The target was tRNA pseudouridine synthase C from Desulfoluna.

Target sequence: MEAGTMAFSRSGHYAKGAPVDDDPLMSESDIVYMDDAVVAVNKPCGMLVHRSKLDRRSPTVMRELRRLTGKMVWPVHRLDRPTSGLLLMAFSPELAAILNEGFRYHRVQKEYLAVVRGYAEEQGIVDHPVKNSRGNPKPAVSRYRRLATVELPIPVGRYETARYSLVKVALETGRYHQIRQHFHHLSHPIVGDTVYGDGRHNRLFRENLACRRLLLFSVSLTFPHPVDGRLLSLSCGLGDQERALFEDFGWAAEVPETCCGDDLKGGNDENRYSRPAPERQDDPF

Starting minibinder: MKKNKEEIKEIIKELSRIFEEIEKIEDDEIVEKLLEALFKKLMELVGDSKKQRRYFKDVFKAAIMHYLGGDMLDDIEDFLEQFD

The two are predicted to dock like this:
Amino acid sequence: MEAGTMAFSRSGHYAKGAPVDDDPLMSESDIVYMDDAVVAVNKPCGMLVHRSKLDRRSPTVMRELRRLTGKMVWPVHRLDRPTSGLLLMAFSPELAAILNEGFRYHRVQKEYLAVVRGYAEEQGIVDHPVKNSRGNPKPAVSRYRRLATVELPIPVGRYETARYSLVKVALETGRYHQIRQHFHHLSHPIVGDTVYGDGRHNRLFRENLACRRLLLFSVSLTFPHPVDGRLLSLSCGLGDQERALFEDFGWAAEVPETCCGDDLKGGNDENRYSRPAPERQDDPF
Amino acid sequence: MKKNKEEIKEIIKELSRIFEEIEKIEDDEIVEKLLEALFKKLMELVGDSKKQRRYFKDVFKAAIMHYLGGDMLDDIEDFLEQFD
Repeated sequence: MEAGTMAFSRSGHYAKGAPVDDDPLMSESDIVYMDDAVVAVNKPCGMLVHRSKLDRRSPTVMRELRRLTGKMVWPVHRLDRPTSGLLLMAFSPELAAILNEGFRYHRVQKEYLAVVRGYAEEQGIVDHPVKNSRGNPKPAVSRYRRLATVELPIPVGRYETARYSLVKVALETGRYHQIRQHFHHLSHPIVGDTVYGDGRHNRLFRENLACRRLLLFSVSLTFPHPVDGRLLSLSCGLGDQERALFEDFGWAAEVPETCCGDDLKGGNDENRYSRPAPERQDDPF
Repeated sequence: MKKNKEEIKEIIKELSRIFEEIEKIEDDEIVEKLLEALFKKLMELVGDSKKQRRYFKDVFKAAIMHYLGGDMLDDIEDFLEQFD
């Protein structure tokens, strides 16, 4: 006997700026990787990274990480509140600055999964400015590849069926709402997007699939470690409801695993990543 | 001209103290102007080393993200780009 599928996700409740007073707190299971220098978490959908002036009451990733680790954390990039997945922070401003250099010189690779309306092209490059939070255009480039499609036997608008694509997106830039604006520009808005999205398709997911969230996930992050320069590769999977949705669409093979390159190998109990004493821990000389 | 390791640590400590005070200010226009003035002073203090200027620019960005949030960094980004 199988447990029933939950009818809703609490993630979809952040549309139009509504506060979420009882958001899930993070736990140690949300930490994908941690050492003395950095921590990477699987951010829940709907959790703020930093306290905002528009919502001072909701918990934030920074506050929860300080509670879990006992250390102040320094963000080096951000995810939108409704986006879930990998988020990297440093334990000092010096370490954050070194990581920022990696972002500036494109030594950090970030990949996302998104569910978009319609059948996107098999691949593409979106080289199109996006507006920052004040409405000013900023150069932005996203690369994507379509991994899968689905056609649902559910009418929408004037169509007898609804079509969606799963895309993997690699960023060359990391601008405000970049992926969301780029896929709106392509006329393939991300499902669950209440700012750039298509309300009819969002309603279809809410009413037929119990899905209320933005279907955008940060799933892979590869970066030079700030102390010793070794390339660290992290990935994270989807929550149970989103995994079940992917399975229903026939996309089970596309769900990533939660993985850390150095700490998830199980065969030995030895921790090998700490062997080299880094010579370049550094100084900005 | 170049700062040694202890001088770098002291500059970062001083920045942190200043950012703690700026964090208390509610008016974003005032905050933005204070950040511009502080960054100019920081670049004067750091001197001519291109490597150290880039490093302290990155430290300054990290402090903005930590104390004030990413929206404030977006607001001041064009100003900071003038010092590349």

Nothing was tested at the bench, so all structures and binding effects are model predictions.

## Variant 1: E26K

E26K, in the loop after the binder's first helix, left predicted binding about the same. E26 had formed a salt bridge with target R56 and a backbone hydrogen bond to target K53. Lysine, positively charged like both partners, held no lasting contact with the target. The loss cost little, suggesting that these interactions were dispensable. The starting design remained the current lead.

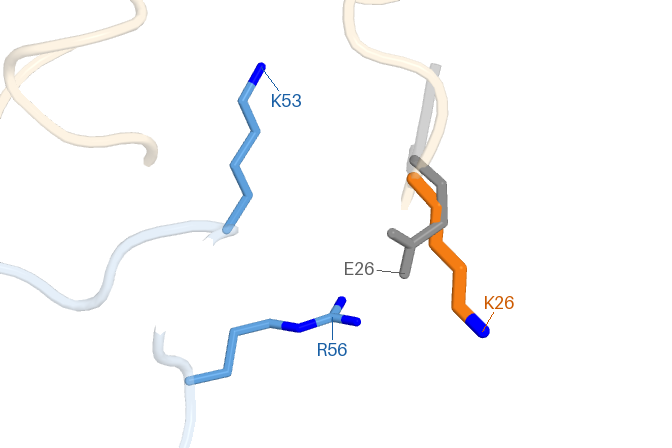
E26K beside target K53 and R56, with the old side chain in gray, the new one in orange and target residues in blue. Only one of the repeated predictions is pictured each time, with dashes for its possible hydrogen bonds; some don't hold up in repeat predictions, and the text doesn't count them.

## Variant 2: D28E

With D28E in helix 2, computed binding hardly moved. The aspartate had rested against target K53 and formed a salt bridge with it. Glutamate, which carries the same charge one carbon farther out, did both as well, so either length seemed to suit the flexible lysine. The mutation was not kept.

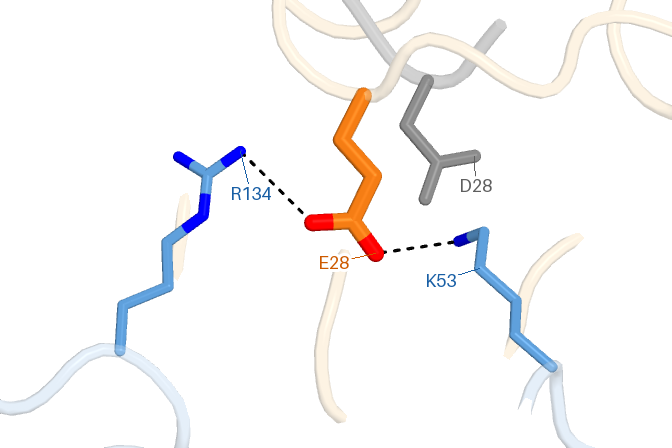
D28E with target K53 and R134.

## Variant 3: H66F

The helix 3 mutation H66F scored level with the current lead. Histidine had nestled against target M62, M72 and W74, hydrogen bonding to the backbone of V73 and, through its own backbone, to H50. Phenylalanine preserved the packing and the H50 bond but traded the V73 bond for nonpolar contact. Elsewhere, binder E23 paired with target R51, and the backbone of binder D74 bonded to target K138. Either ring appeared to fit this largely hydrophobic patch, and H66 stayed.

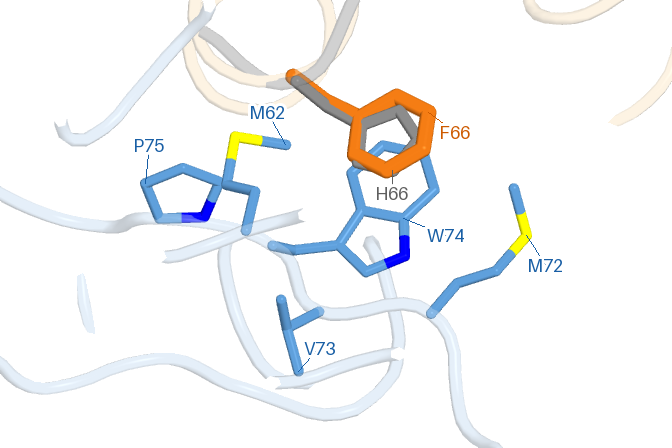
H66F among target M62, M72, V73, W74 and P75.

## Variant 4: G69A and D78E

G69A, in the loop before helix 4, and D78E, within that helix, together made no clear difference to predicted binding. G69 had only grazed target H50, whereas alanine reached target S52 and K53. E78 retained the salt bridge to target K138 and added a hydrogen bond to N136.

Other contacts shifted too. Binder D28 switched its salt bridge from target K53 to R56, which binder E26 released, and binder Y55 lost target P284. Gains and losses may have cancelled, and neither mutation was retained.

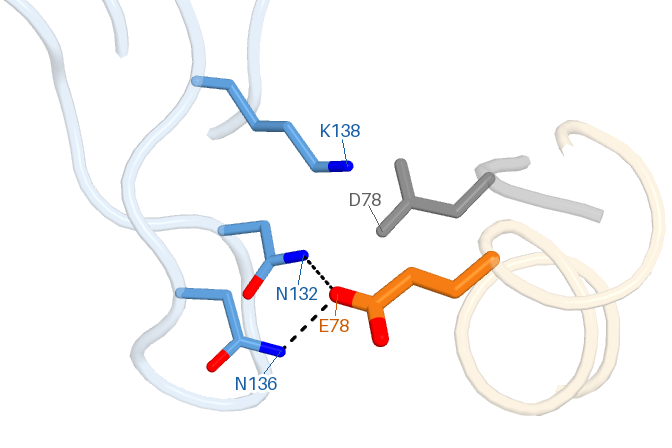
D78E with target N132, N136 and K138.

## Variant 5: K5L and Y55R

The variant combining K5L in helix 1 with Y55R in helix 3 was predicted to bind much more weakly. The tyrosine had lain against target A97 and P284, but arginine found no stable partner. Position 5 moved from target F285 to I98, while binder I8 and K51 lost F285 and P284, respectively.

The binder thus let go of the target's C-terminal tail, and new polar contacts with target H50 and K53 did not compensate. Placing a charge where a ring had covered nonpolar surface was a plausible cause, although K5L could have contributed. Both mutations were dropped.

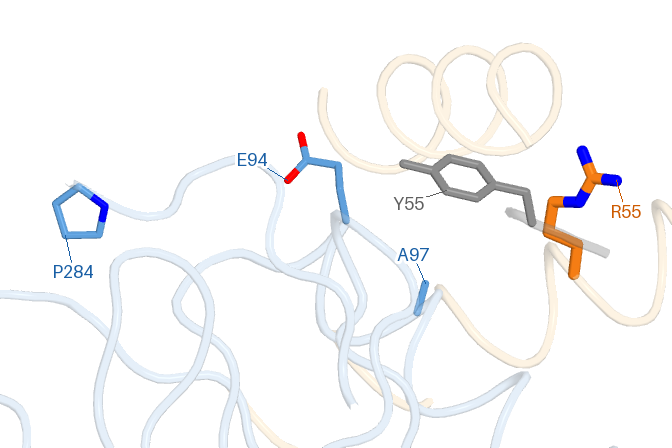
Y55R near target E94, A97 and P284.

## Variant 6: D74N and E77R

Computed binding went down sharply with D74N and E77R, both in helix 4. Binder D74 had formed a salt bridge with target R78, and binder E77 another with target R175. The neutral asparagine only brushed target R78, S133 and Y176, and the new arginine made no persistent contact.

Binder D75 gained a hydrogen bond to target S133, but removing two acids and adding a positive charge probably suited this basic surface poorly. The cost could not be divided between the mutations, and both were discarded.

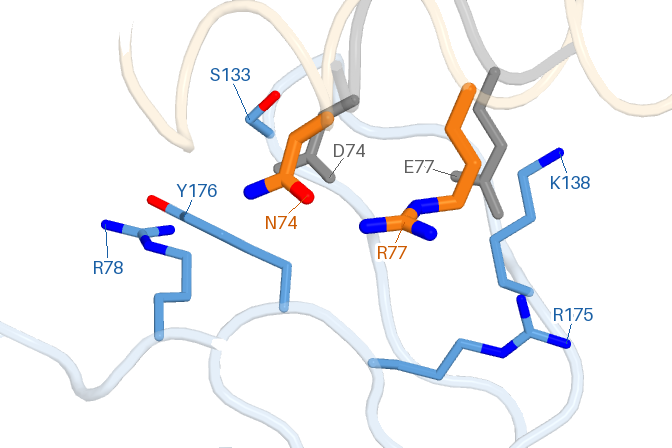
D74N and E77R near target R78, S133, K138, R175 and Y176.

## Variant 7: S16L

S16L, in helix 1, gave a better predicted binder. The small, polar serine had scarcely reached target W74, whereas leucine settled against both W74 and P93. Covering those nonpolar rings with a larger hydrophobic side chain was the likely benefit.

The salt bridge from binder E23 to target R51 also appeared, and that from binder E26 to target R56 vanished, but both changes had occurred earlier without moving the prediction. This variant became the current lead.

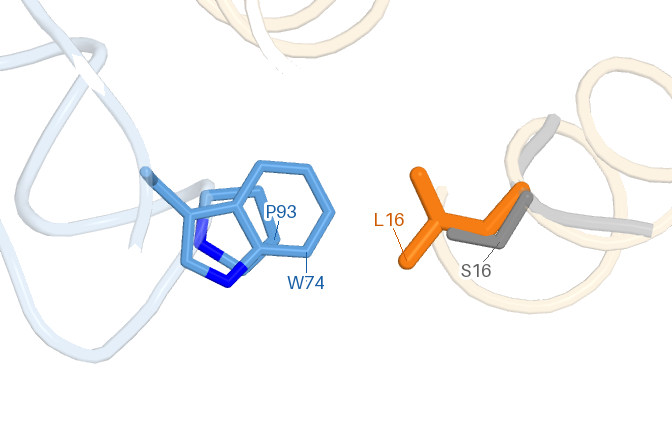
S16L with target W74 and P93.

## Variant 8: H66Y and G70D

Together, H66Y in helix 3 and G70D at the start of helix 4 scored below the current lead. Tyrosine made the same contacts as phenylalanine had, likewise giving up the hydrogen bond to target V73. Aspartate leaned on target R78, which glycine had hardly met, but formed no salt bridge. Binder D75 lost its salt bridge to target R134, despite gains elsewhere with target S133, D283 and F285.

Since H66F had been tolerated, the tyrosine hydroxyl or the new aspartate may have been responsible, but the contacts did not settle which. Neither was carried forward.

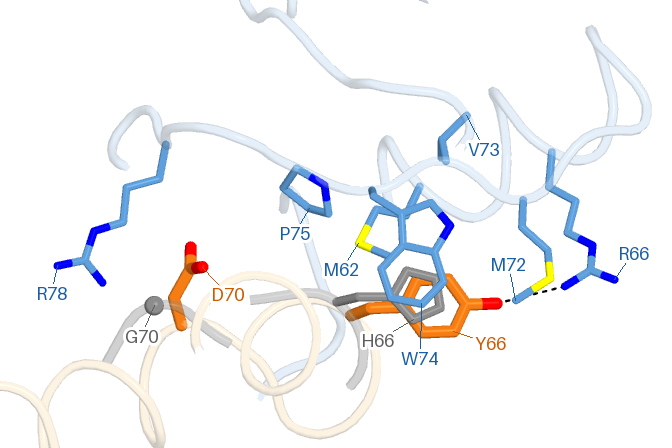
H66Y and G70D with target M62, M72, V73, W74 and R78.

## Variant 9: G70P and D75R

The helix 4 pair G70P and D75R was computed to be favorable. Proline made fuller contact with target R78 than glycine had. D70 had done so too, so proline's rigidity, which often suits a helix's first turn, may have mattered more than the contact. R75 still lay against target R134, but an apparently unhelpful pairing of like charges replaced the salt bridge.

Hydrogen bonds formed from the binder's G69 backbone to target H50 and from binder D74 to target S133, and binder E26 regained target R56. Binder E32 and M65 lost target R134 and H77, respectively. Neither mutation was tested alone, so the credit belonged to the pair, and both joined S16L in the current lead.

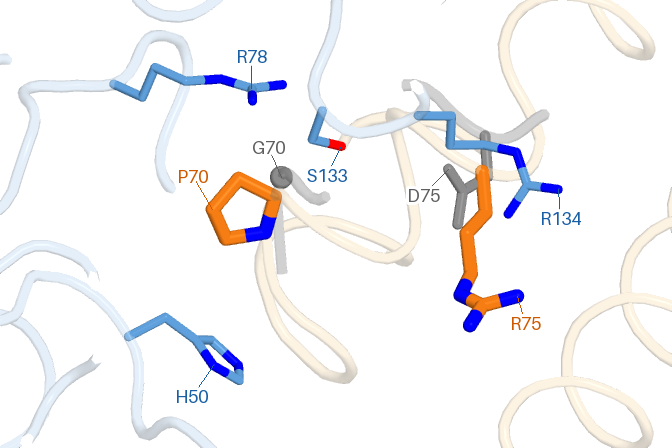
G70P and D75R with target H50, R78, S133 and R134.

## Variant 10: E10Q and E14N

Predicted binding was essentially unchanged by E10Q and E14N in helix 1. Neither the glutamates nor their neutral replacements engaged the target, which probably explained why removing two charges mattered so little. The glutamates stayed.

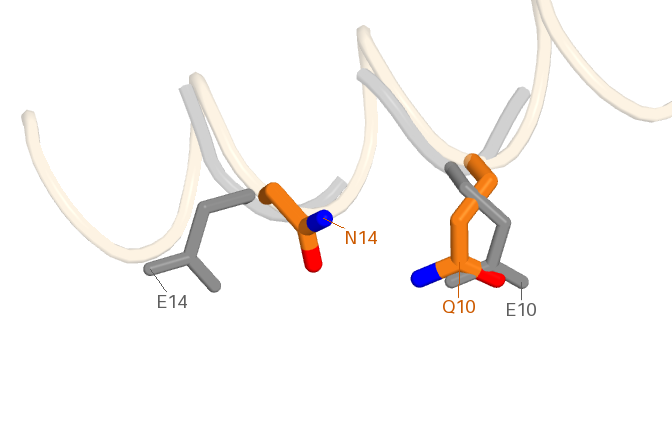
E10Q and E14N, with no target residue close enough to show.

## Variant 11: M1E and Y55F

A variant carrying M1E at the binder's N-terminus and Y55F in helix 3 scored about even with the current lead. Position 1 stayed off the target in both forms. Phenylalanine held on to target A97 and touched E94 in place of P284, while binder G69 lost its backbone bond to target H50. Retaining the ring appeared sufficient at position 55, but the pair was not adopted.

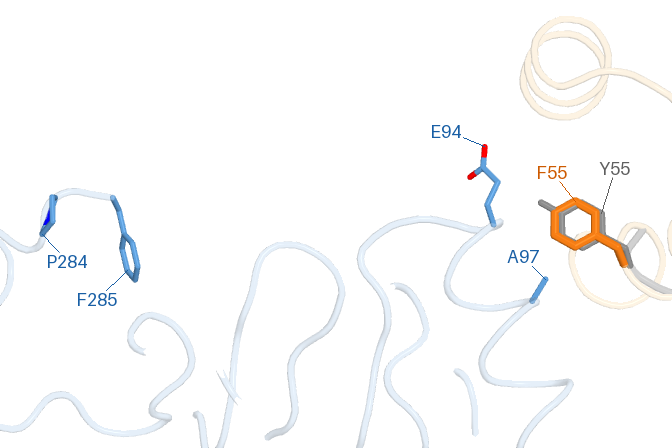
Y55F with target E94, A97, P284 and F285.

## Variant 12: S49D

S49D, in the binder loop before helix 3, had no appreciable effect on computed binding. Neither serine nor aspartate made a lasting target contact, so the added charge had no evident partner. S49 was retained.

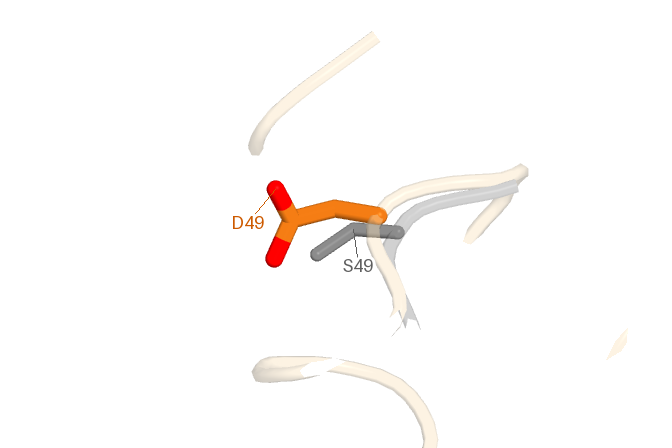
S49D, with no target residue near enough to draw.

## Variant 13: L68F

At the end of helix 3, L68F was computed to be roughly neutral. Leucine had only skimmed target H50, and the bulkier ring did no more, apparently finding no extra surface to cover. The current lead kept L68.

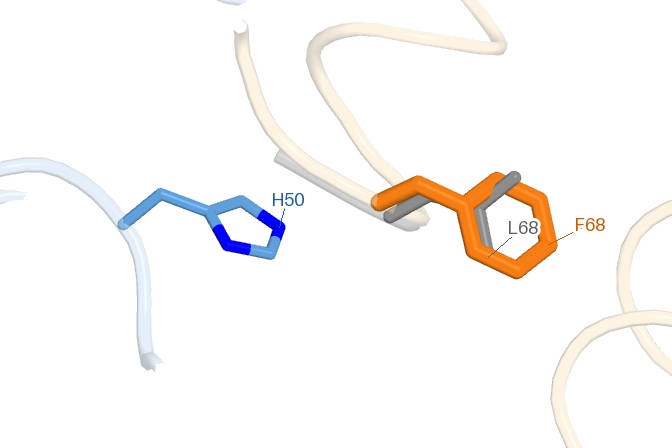
L68F beside target H50.

## Variant 14: Y55F

Y55F alone was predicted to bind about as tightly as the current lead. As in variant 11, the helix 3 ring remained on target A97 and exchanged P284 for E94. This suggested that neither the hydroxyl nor the ring's contact with P284 was essential. Tyrosine stayed.

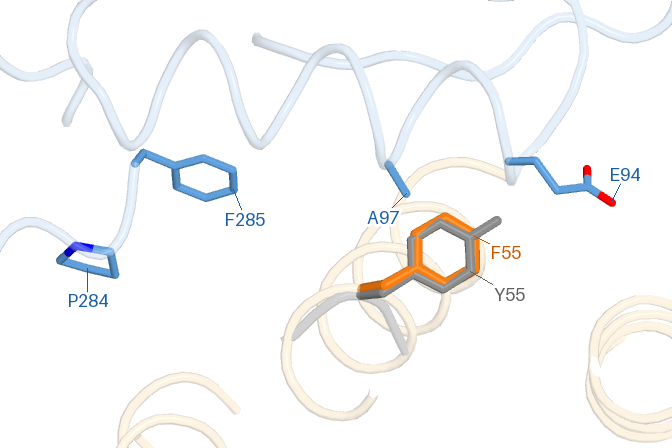
The single mutation Y55F with target E94, A97, P284 and F285.

## What the predictions favored

The best design was variant 9, carrying S16L, G70P and D75R. It was predicted to bind far more tightly than the starting design, with a confidently modelled interface.

Final sequence: MKKNKEEIKEIIKELLRIFEEIEKIEDDEIVEKLLEALFKKLMELVGDSKKQRRYFKDVFKAAIMHYLGPDMLDRIEDFLEQFD

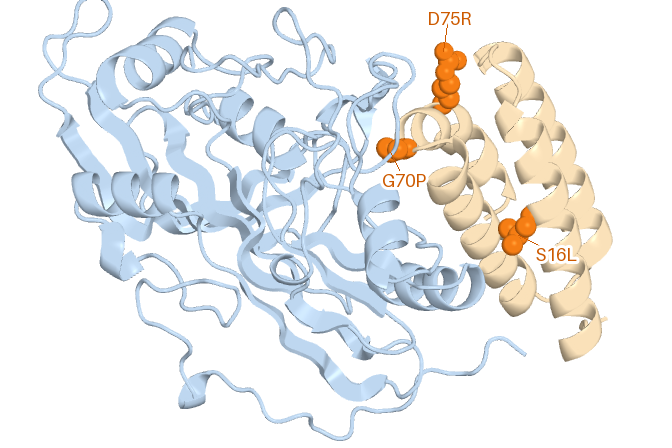
The final complex, with the target in pale blue, the binder in pale orange and the mutated side chains as orange spheres.

The predictions favored hydrophobic cover for target W74, supplied by binder L16 together with H66 and Y67. Position 66 accepted histidine or phenylalanine, and position 55 took either tyrosine or phenylalanine over target A97. Binder I8, I12, D58 and M65 also lined the interface, though they were never varied.

Along helix 4, the predictions favored acids at binder positions 74, 77 and 78, facing target R78, R175 and K138, with either acid tolerated at 78. Proline at 70 and arginine at 75 were favored as a pair. Not every salt bridge counted, since E26 could be reversed in charge at little predicted cost.

The combinations to avoid were K5L with Y55R, D74N with E77R and, less severely, H66Y with G70D. Mutations at binder positions 1, 10, 14, 49 and 68, which had little or no contact with the target, offered no predicted gain.